# Editing an antibody Fv against a heme-binding protein

The target is a heme-binding protein: MKYSDRLNLADARRVARAAEEEALRHGWPMVIAVVDSGAHLVLQQRLDGAQLGSHDVARQKAETAVRFRRPTRVFEEAVTQGGLHLRLLGMTNLVPLDGGIPLIRDGAVVGAIGVSGMRSDQDAQVAQAGADALPATESPTGL

The starting Fv, with its heavy chain (HC) and light chain (LC) each numbered sequentially: VH: QVQLVQSGAEVKKPGASVKVSCKAFGYTFTYNFMHWVRQAPGQGLEWVGWIYPNFGETNYAQKFQGRVTMTRDTSISTAYMELSRLRSDDTAVYYCAREARRSRRLDIWGQGTMVTVSS VL: DIQMTQSPSSVSASVGDRVTIACRASESVRDVLNWYQQRPGKAPQLLIYAASNLESGVPSRFSGSGSGTDFTLTINSLQPEDFATYYCQQQRSYPLTFGGGTKLEIK

Folding the sequences together gives this model.
């Protein structure tokens, strides 16, 4: 799967809005981060009441998901299996916590969303709601 | 329409291996986790494991660790489950089941593949 | 592993009856609890997810309730096509685990 640089702020806002709506529906205080295909932050939102540690973790989940082009769930599950998978704990370029999901358009990774604030499965539920809202085509800019 | 179509029934002797296939239709195969669940005759459902088809990451139930291998071919949207060193208590219907993208649930199931292990 | 215990193991009821099936988890699964229907000779079909949400296309006579460790599937106004085996399943943690099943027989 290849990368594409076609994620703009309007796309990121739609993704973040859907994630926020899902979090609010459950009363979950979370941080939501959206990165582009270069793993650069496009948008980050902290819902009221979210713990401070979730700022870095949400962004790091998004960075992990885009850098490895896969949901961070696969790393969490690998660590849970133990054995040779425990080597993942020594890697400085990934966070092995569910809640990071690649944003995919036309078979290419355009970015990722990362969510943190609750249990990793709840984080992932919110992240998936955001990812599902990515428009099929790049949103128009306001310029 | 979304569906999962599995390979046909298999009869094996103890000690053999079996490889069951599951072909996905009507959705992007790489977007969803794929689970395998088995059901011995007259018994309940037992989870075997999952595969993430995009990169082939797997998670196996501990009782199958070392005997099960899950793979896929993304070019033909097909998942595989291979179970080795078969024994009579591996006789079961083996299902593939797609995990929905929202909320953890198994929303689409294959028709099942009967694997019979007998001497 | 989280053990799922269903009761009763079987039930006989008449068309039009209200049937309730219980599922208990050995530890909290919060709301990550699904219900499946399996007709004889068929694959399971998803009915309810996240404890109480009806899957698309499932008749409204099915409902789910509960959270934590205690869950209930209810079938209001039982129909002849509802004779099947019902399974609860938790997906909060791995391994995924299913209840032992409840066979519903219609008189």
């Amino acid at each position: 799967m290849k990368y594409s640089d076609r994620l703009n702020l309007a796309d990121a806002r739609r993704v973040a809005r859907a994630a926020e709506e899902e979090a609010l529906r459950h009363g979950w205080p979370m941080v939501i981060a959206v990165v582009d295909s270069g793993a650069h932050l496009v948008l980050q939102q902290r819902l009221d009441g979210a713990q401070l540690g979730s700022h870095d973790v949400a962004r790091q989940k998004a960075e992990t998901a885009v850098r490895f082009r896969r949901p961070t769930r696969v790393f969490e599950e690998a660590v849970t299996q133990g054995g040779l998978h425990l080597r993942l704990l020594g890697m400085t370029n990934l966070v092995p916590l569910d809640g990071g999901i690649p944003l995919i358009r036309d078979g290419a990774v355009v970015g990722a969303i990362g969510v943190s604030g609750m249990r990793s499965d709840q984080d992932a539920q919110v992240a998936q709601a955001g990812a599902d809202a990515l428009p099929a085509t790049e949103s128009p800019t306001g310029l | 329409q979304v569906q999962l179509v599995q390979s046909g029934a298999e009869v094996k002797k103890p000690g053999a291996s079996v490889k069951v296939s599951c072909k996905a239709f009507g959705y992007t195969f790489t977007y969803n986790f794929m689970h395998w669940v088995r059901q011995a005759p007259g018994q309940g459902l037992e989870w075997v494991g999952w595969i993430y088809p995009n990169f082939g990451e797997t998670n196996y139930a501990q009782k199958f660790q070392g005997r099960v291998t899950m793979t896929r071919d993304t070019s033909i949207s097909t998942a595989y489950m291979e179970l080795s060193r078969l024994r009579s208590d591996d006789t079961a219907v083996y299902y593939c089941a797609r995990e929905a993208r929202r909320s953890r649930r198994l929303d689409i199931w294959g028709q099942g593949t009967m694997v019979t292990v007998s001497s | 592993d989280i053990q799922m215990t269903q009761s009763p193991s079987s039930v006989s009821a008449s068309v039009g009856d209200r049937v309730t099936i219980a599922c208990r988890a050995s530890e909290s699964v919060r709301d990550v609890l699904n219900w499946y229907q399996q007709r004889p000779g068929k694959a399971p079909q998803l009915l309810i997810y996240a404890a109480s949400n009806l899957e698309s296309g499932v008749p409204s006579r099915f409902s789910g309730s509960g959270s934590g460790t205690d869950f209930t599937l209810t079938i209001n106004s039982l129909q002849p096509e509802d004779f099947a085996t019902y399974y609860c399943q938790q997906q909060r943690s791995y391994p995924l685990t299913f209840g032992g099943g409840t066979k519903l027989e219609i008189k």

All structures and binding changes described here are computed predictions, not lab measurements.

1. Does HC Phe33Thr weaken the predicted interaction? The phenylalanine sits in CDR-H1 and rests against target Arg73 and Val74. Yes, the edit weakens it greatly, and the starting design remains the reference, the best so far on which each candidate is built. The threonine variant has no reliable bound structure, probably because a small polar side chain cannot cover the surface that the ring does.

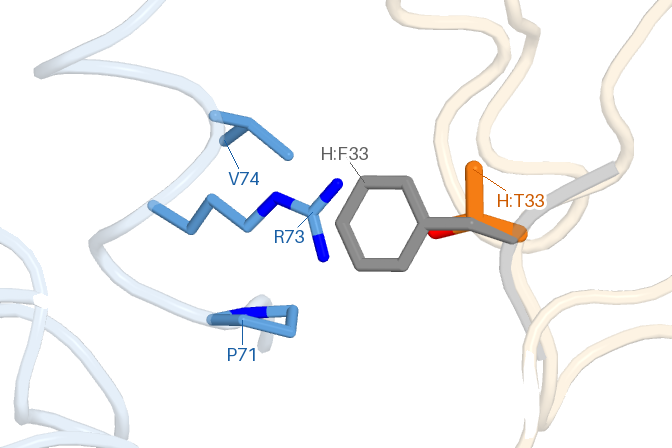
HC Phe33Thr is overlaid on the reference pose near target Pro71, Arg73 and Val74, with the old side chain gray, the new one orange and target residues blue. Here and below, any dashes link polar atoms that lie close in one sampled model; the text goes by what most predictions agree on, which may be fewer bonds.

2. Do HC Arg101Tyr and LC Gln91Tyr together improve predicted binding? The arginine, in CDR-H3, lies against target Gln128 and forms a salt bridge with target Asp132, while the glutamine, in CDR-L3, has no consistent contact. No, the pair makes it far worse and is dropped. The binder cannot be placed with confidence. Losing the salt bridge is a plausible cause, but this candidate cannot separate the two edits.

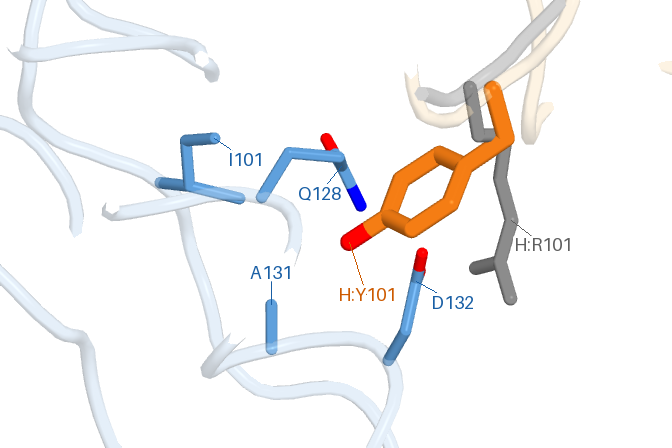
HC Arg101Tyr is overlaid on the reference pose near target Ile101, Gln128, Ala131 and Asp132.

3. Is HC Phe33Trp, which enlarges the ring over target Arg73 and Val74, expected to bind less or more avidly than the reference? More avidly, so it becomes the new reference. Tryptophan keeps both contacts and also reaches target Pro71. Its broader face probably suits a patch made of proline, valine and the hydrocarbon stretch of an arginine.

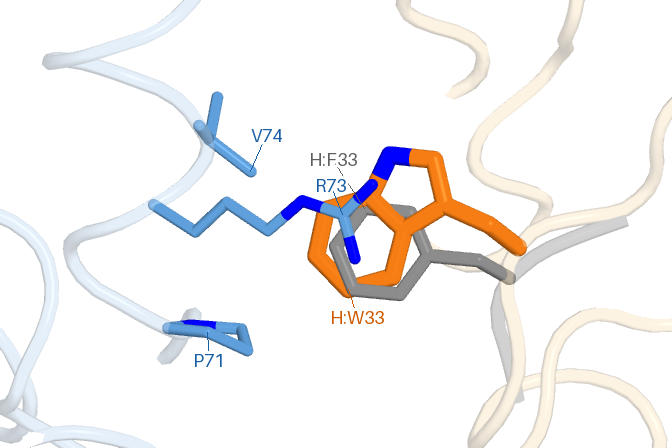
HC Phe33Trp is shown with target Pro71, Arg73 and Val74.

4. Does HC Arg102Leu weaken the modelled interaction? This CDR-H3 arginine lies along a target helix at Gln128 and Ala129 and pairs with its Asp132. Yes, by a wide margin, so the arginine stays. No dependable pose emerges. Leucine offers a nonpolar surface but no charge, which suggests that the salt bridge matters here.

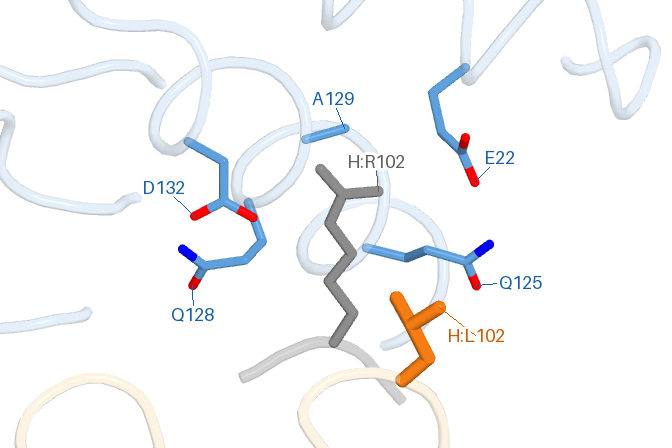
HC Arg102Leu is shown with target Glu22, Gln125, Gln128, Ala129 and Asp132.

5. Does HC Thr58Val, at a CDR-H2 position that only grazes target Gln81, improve predicted binding? No, it is roughly neutral, and the reference keeps threonine. The valine hydrogen-bonds to target Gln81 through its backbone. Either residue can offer that backbone, and the two are similar in shape, which may be why trading a hydroxyl for a methyl matters so little.

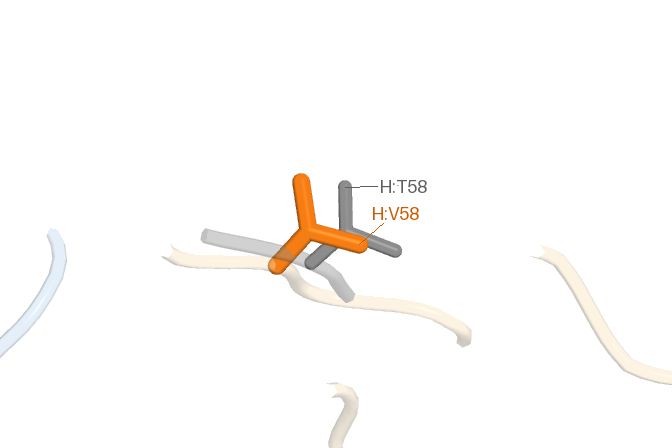
HC Thr58Val is shown with no target residue close enough to draw.

6. Is a candidate with both HC Trp33Gly and HC Arg101Ser predicted to bind less or more avidly? The tryptophan covers target Pro71, Arg73 and Val74, and the arginine engages target Gln128 and Asp132. Much less avidly, and neither edit is kept. The prediction settles on no clear binding arrangement. Removing the ring and removing the salt bridge could each be costly, though their shares are unknown.

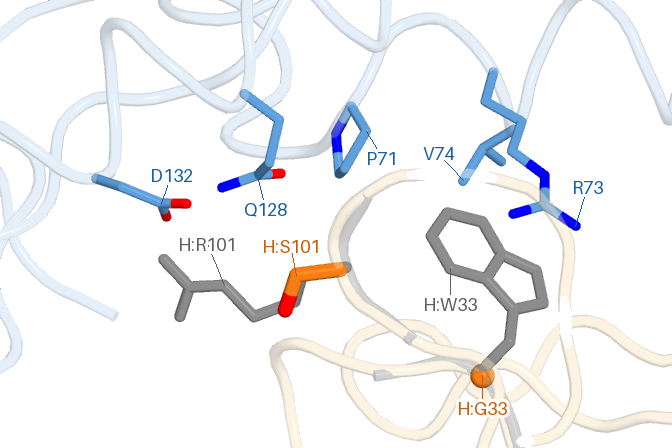
HC Trp33Gly and HC Arg101Ser are overlaid on the reference pose near target Pro71, Arg73, Val74, Gln128 and Asp132.

7. Does HC Arg101Asn weaken the predicted interaction? This time the arginine that meets target Gln128 and Asp132 is changed alone. Yes, it weakens it severely, and the reference stands. The variant's placement on the target is uncertain. Asparagine can form hydrogen bonds but is short and neutral, so the position probably needs reach and positive charge. That reading also fits the losses in the paired edits that put tyrosine or serine here.

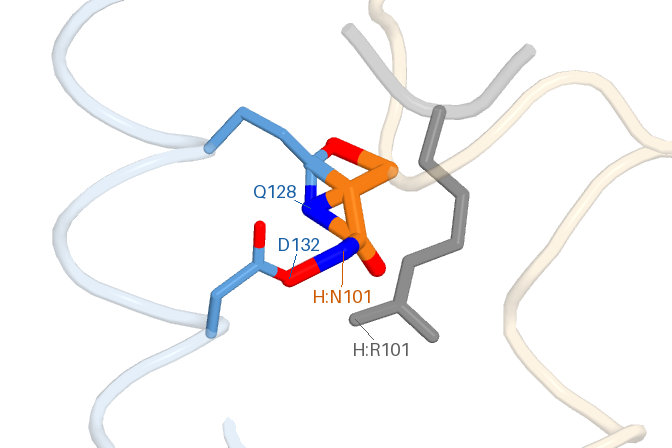
HC Arg101Asn is shown with target Gln128 and Asp132.

8. Does HC Phe55Leu improve modelled binding? The CDR-H2 phenylalanine leans on target Arg69 and Arg70. No, the edit makes it worse and is set aside. Leucine holds on to target Arg70 only, and HC Trp33 loses its contact with target Pro71. Arginines interact well with aromatic faces and with negative charges, and leucine may fall short because it offers neither.

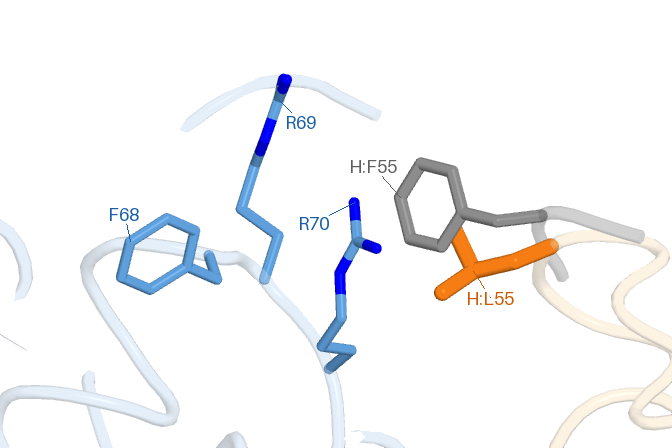
HC Phe55Leu is shown with target Phe68, Arg69 and Arg70.

9. With HC Trp33Gln replacing the ring that spans target Pro71, Arg73 and Val74, is the Fv expected to bind less or more avidly? Far less avidly, so tryptophan stays. There is no trustworthy pose from which to read new contacts. Glutamine is fairly long, but also flexible and polar. Taken with the threonine result, this points to a need for a broad aromatic surface.

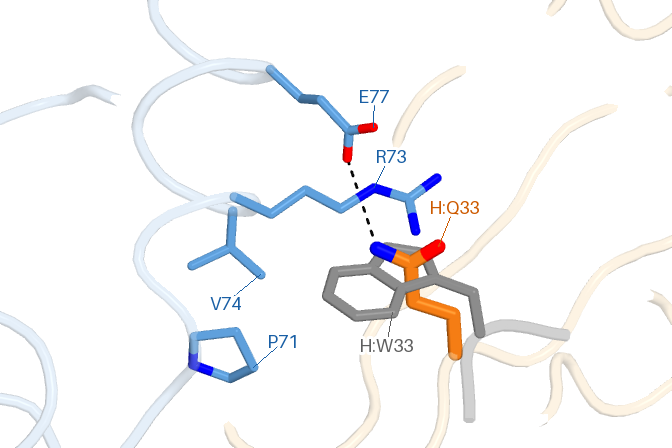
HC Trp33Gln is shown with target Pro71, Arg73, Val74 and Glu77.

10. Does HC Arg102Glu weaken the computed interaction? It reverses the charge of a residue that touches target Gln128 and Ala129 and bridges to target Asp132. Yes, it weakens it sharply, and the edit is discarded. The complex is not confidently modelled. Glutamate would put a negative charge near the target's aspartate, probably turning an attraction into a repulsion.

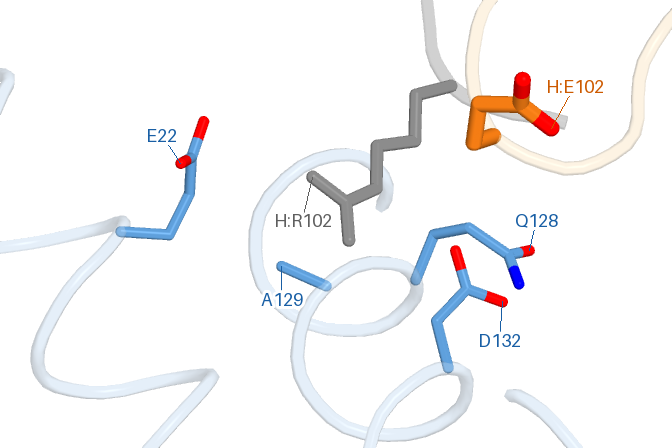
HC Arg102Glu is shown with target Glu22, Gln128, Ala129 and Asp132.

11. Does HC Glu57Leu improve predicted binding? This CDR-H2 glutamate forms a salt bridge with target Arg70 and sits against target Val74. Yes, and the candidate becomes the reference. Leucine gives up the salt bridge but stays on the valine. Elsewhere, HC Thr58 gains a backbone hydrogen bond to target Gln81, while HC Trp33 loses touch with target Pro71 and LC Tyr94 loses its hydrogen bond to target Arg73. These mixed changes do not explain the gain by themselves. A nonpolar neighbour may suit target Val74 better, and an exposed salt bridge can be worth little when water competes for both charges.

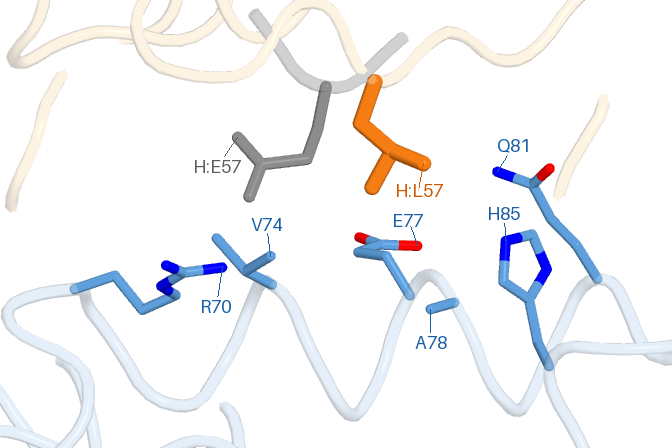
HC Glu57Leu is shown with target Arg70, Val74, Glu77, Ala78, Gln81 and His85.

12. Is HC Arg102Ile predicted to bind less or more avidly than the reference, in which the arginine contacts target Gln128, Ala129 and Asp132 and pairs with the last by charge? Much less avidly, and arginine is retained. Isoleucine lies against target Gln125 and Gln128 but makes no contact with target Ala129 or Asp132. Touching this helix is apparently not enough: leucine, glutamate and isoleucine all lack the long, positively charged side chain that reaches the aspartate.

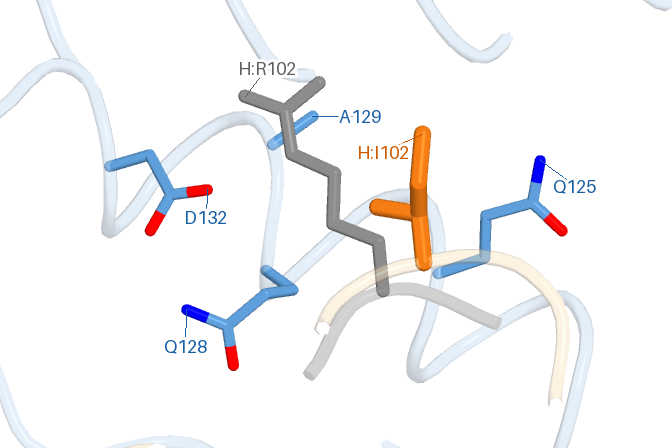
HC Arg102Ile is shown with target Gln125, Gln128, Ala129 and Asp132.

13. Does HC Ser103Pro, at a CDR-H3 position with no lasting target contact, weaken the modelled interaction? No, the interaction is predicted to tighten, and proline joins the reference. It only brushes target Gln125. Its neighbour HC Arg102 now lies against that glutamine too, and gives up its close packing with target Asp132 while keeping the salt bridge. Proline restricts the backbone, so it may help by holding the loop in a shape that presents the flanking arginines well.

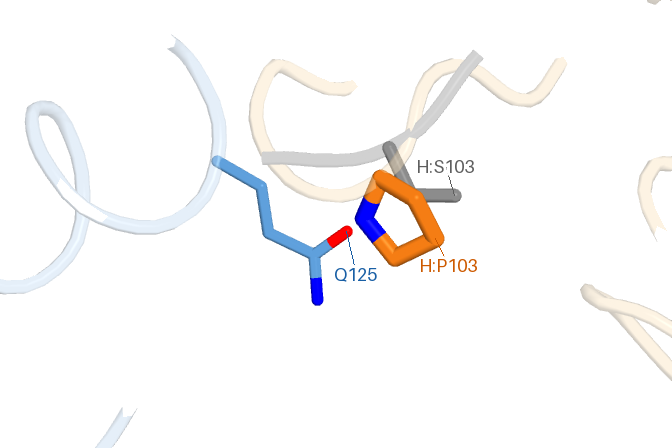
HC Ser103Pro is shown with target Gln125.

14. Does HC Tyr52Leu improve predicted binding? The tyrosine, in CDR-H2, rests on target Pro71 and Val74. No, the edit makes it worse, and tyrosine stays. Leucine touches only the proline, and the binder shifts on the target. HC Trp33 regains target Pro71, and HC Trp50 picks up target Val74 and a hydrogen bond to target Glu77. In exchange, HC Phe55 parts from target Arg70, HC Arg102 parts from target Gln128, and HC Thr58 loses its hydrogen bond to target Gln81. The tyrosine ring probably helps set how the whole Fv is seated.

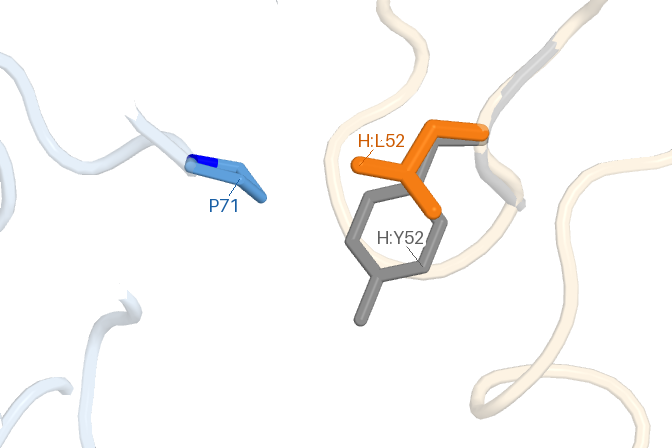
HC Tyr52Leu is shown near target Pro71, with the old binder overlaid on the new pose.

15. Is a candidate with HC Phe55Glu and LC Arg30Tyr expected to bind less or more avidly? In the reference, the phenylalanine leans on target Arg70, and the CDR-L1 arginine sits against target Arg119, bringing two positive charges together. More avidly, and both edits are carried forward. The glutamate contacts target Arg70 and Val74 and forms a salt bridge with that arginine. The tyrosine keeps the contact with target Arg119 without the like charge, and HC Arg104 gains a contact with target Asp121. Better charge matching is a plausible reason at both sites, but neither edit is tested alone, so neither can take the credit.

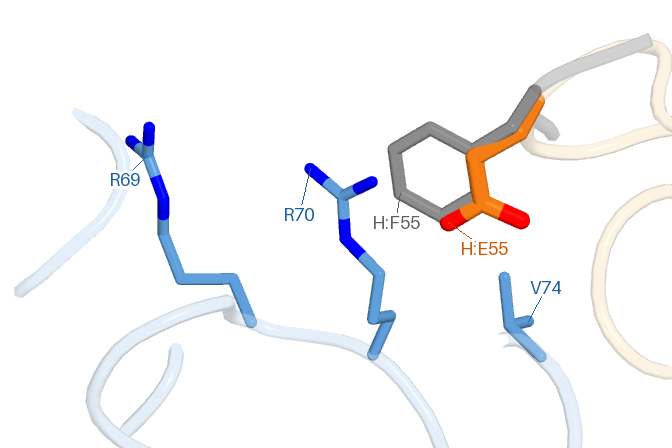
HC Phe55Glu is shown with target Arg69, Arg70 and Val74.

The best design overall is candidate 15, which carries HC Phe33Trp, HC Phe55Glu, HC Glu57Leu, HC Ser103Pro and LC Arg30Tyr. It is predicted to bind far better than the start, and its interface is modelled with confidence.

Its sequence is: VH: QVQLVQSGAEVKKPGASVKVSCKAFGYTFTYNWMHWVRQAPGQGLEWVGWIYPNEGLTNYAQKFQGRVTMTRDTSISTAYMELSRLRSDDTAVYYCAREARRPRRLDIWGQGTMVTVSS VL: DIQMTQSPSSVSASVGDRVTIACRASESVYDVLNWYQQRPGKAPQLLIYAASNLESGVPSRFSGSGSGTDFTLTINSLQPEDFATYYCQQQRSYPLTFGGGTKLEIK

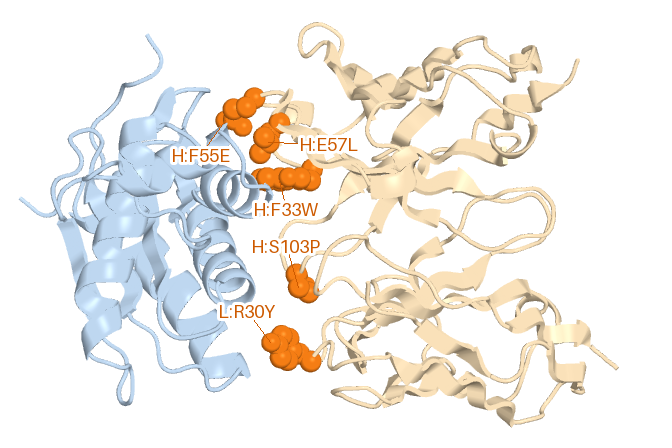
The whole final complex is shown with the target pale blue, the binder pale orange and the side chains that differ from the start as orange spheres.

Against this target, the predictions favor aromatic and nonpolar side chains over the target's Pro71, Arg73 and Val74 patch: tryptophan at HC 33, tyrosine at HC 52 and leucine at HC 57. They also strongly favor arginines at HC 101 and HC 102, both reaching target Asp132, and prefer proline to serine beside them at HC 103. Glutamate at HC 55 and tyrosine at LC 30, facing target Arg70 and Arg119 respectively, are favored as a pair. The final model also has salt bridges from HC Glu99 to target Arg73, HC Arg104 to target Asp98 and LC Asp31 to target Arg119, though no candidate tests their importance.

The predictions argue most strongly against small or non-aromatic polar residues at HC 33 and against replacing the arginine at HC 101 or HC 102. Swapping the ring at HC 52 or HC 55 for leucine carries a smaller but clear predicted cost, while HC 58 accepts threonine or valine about equally.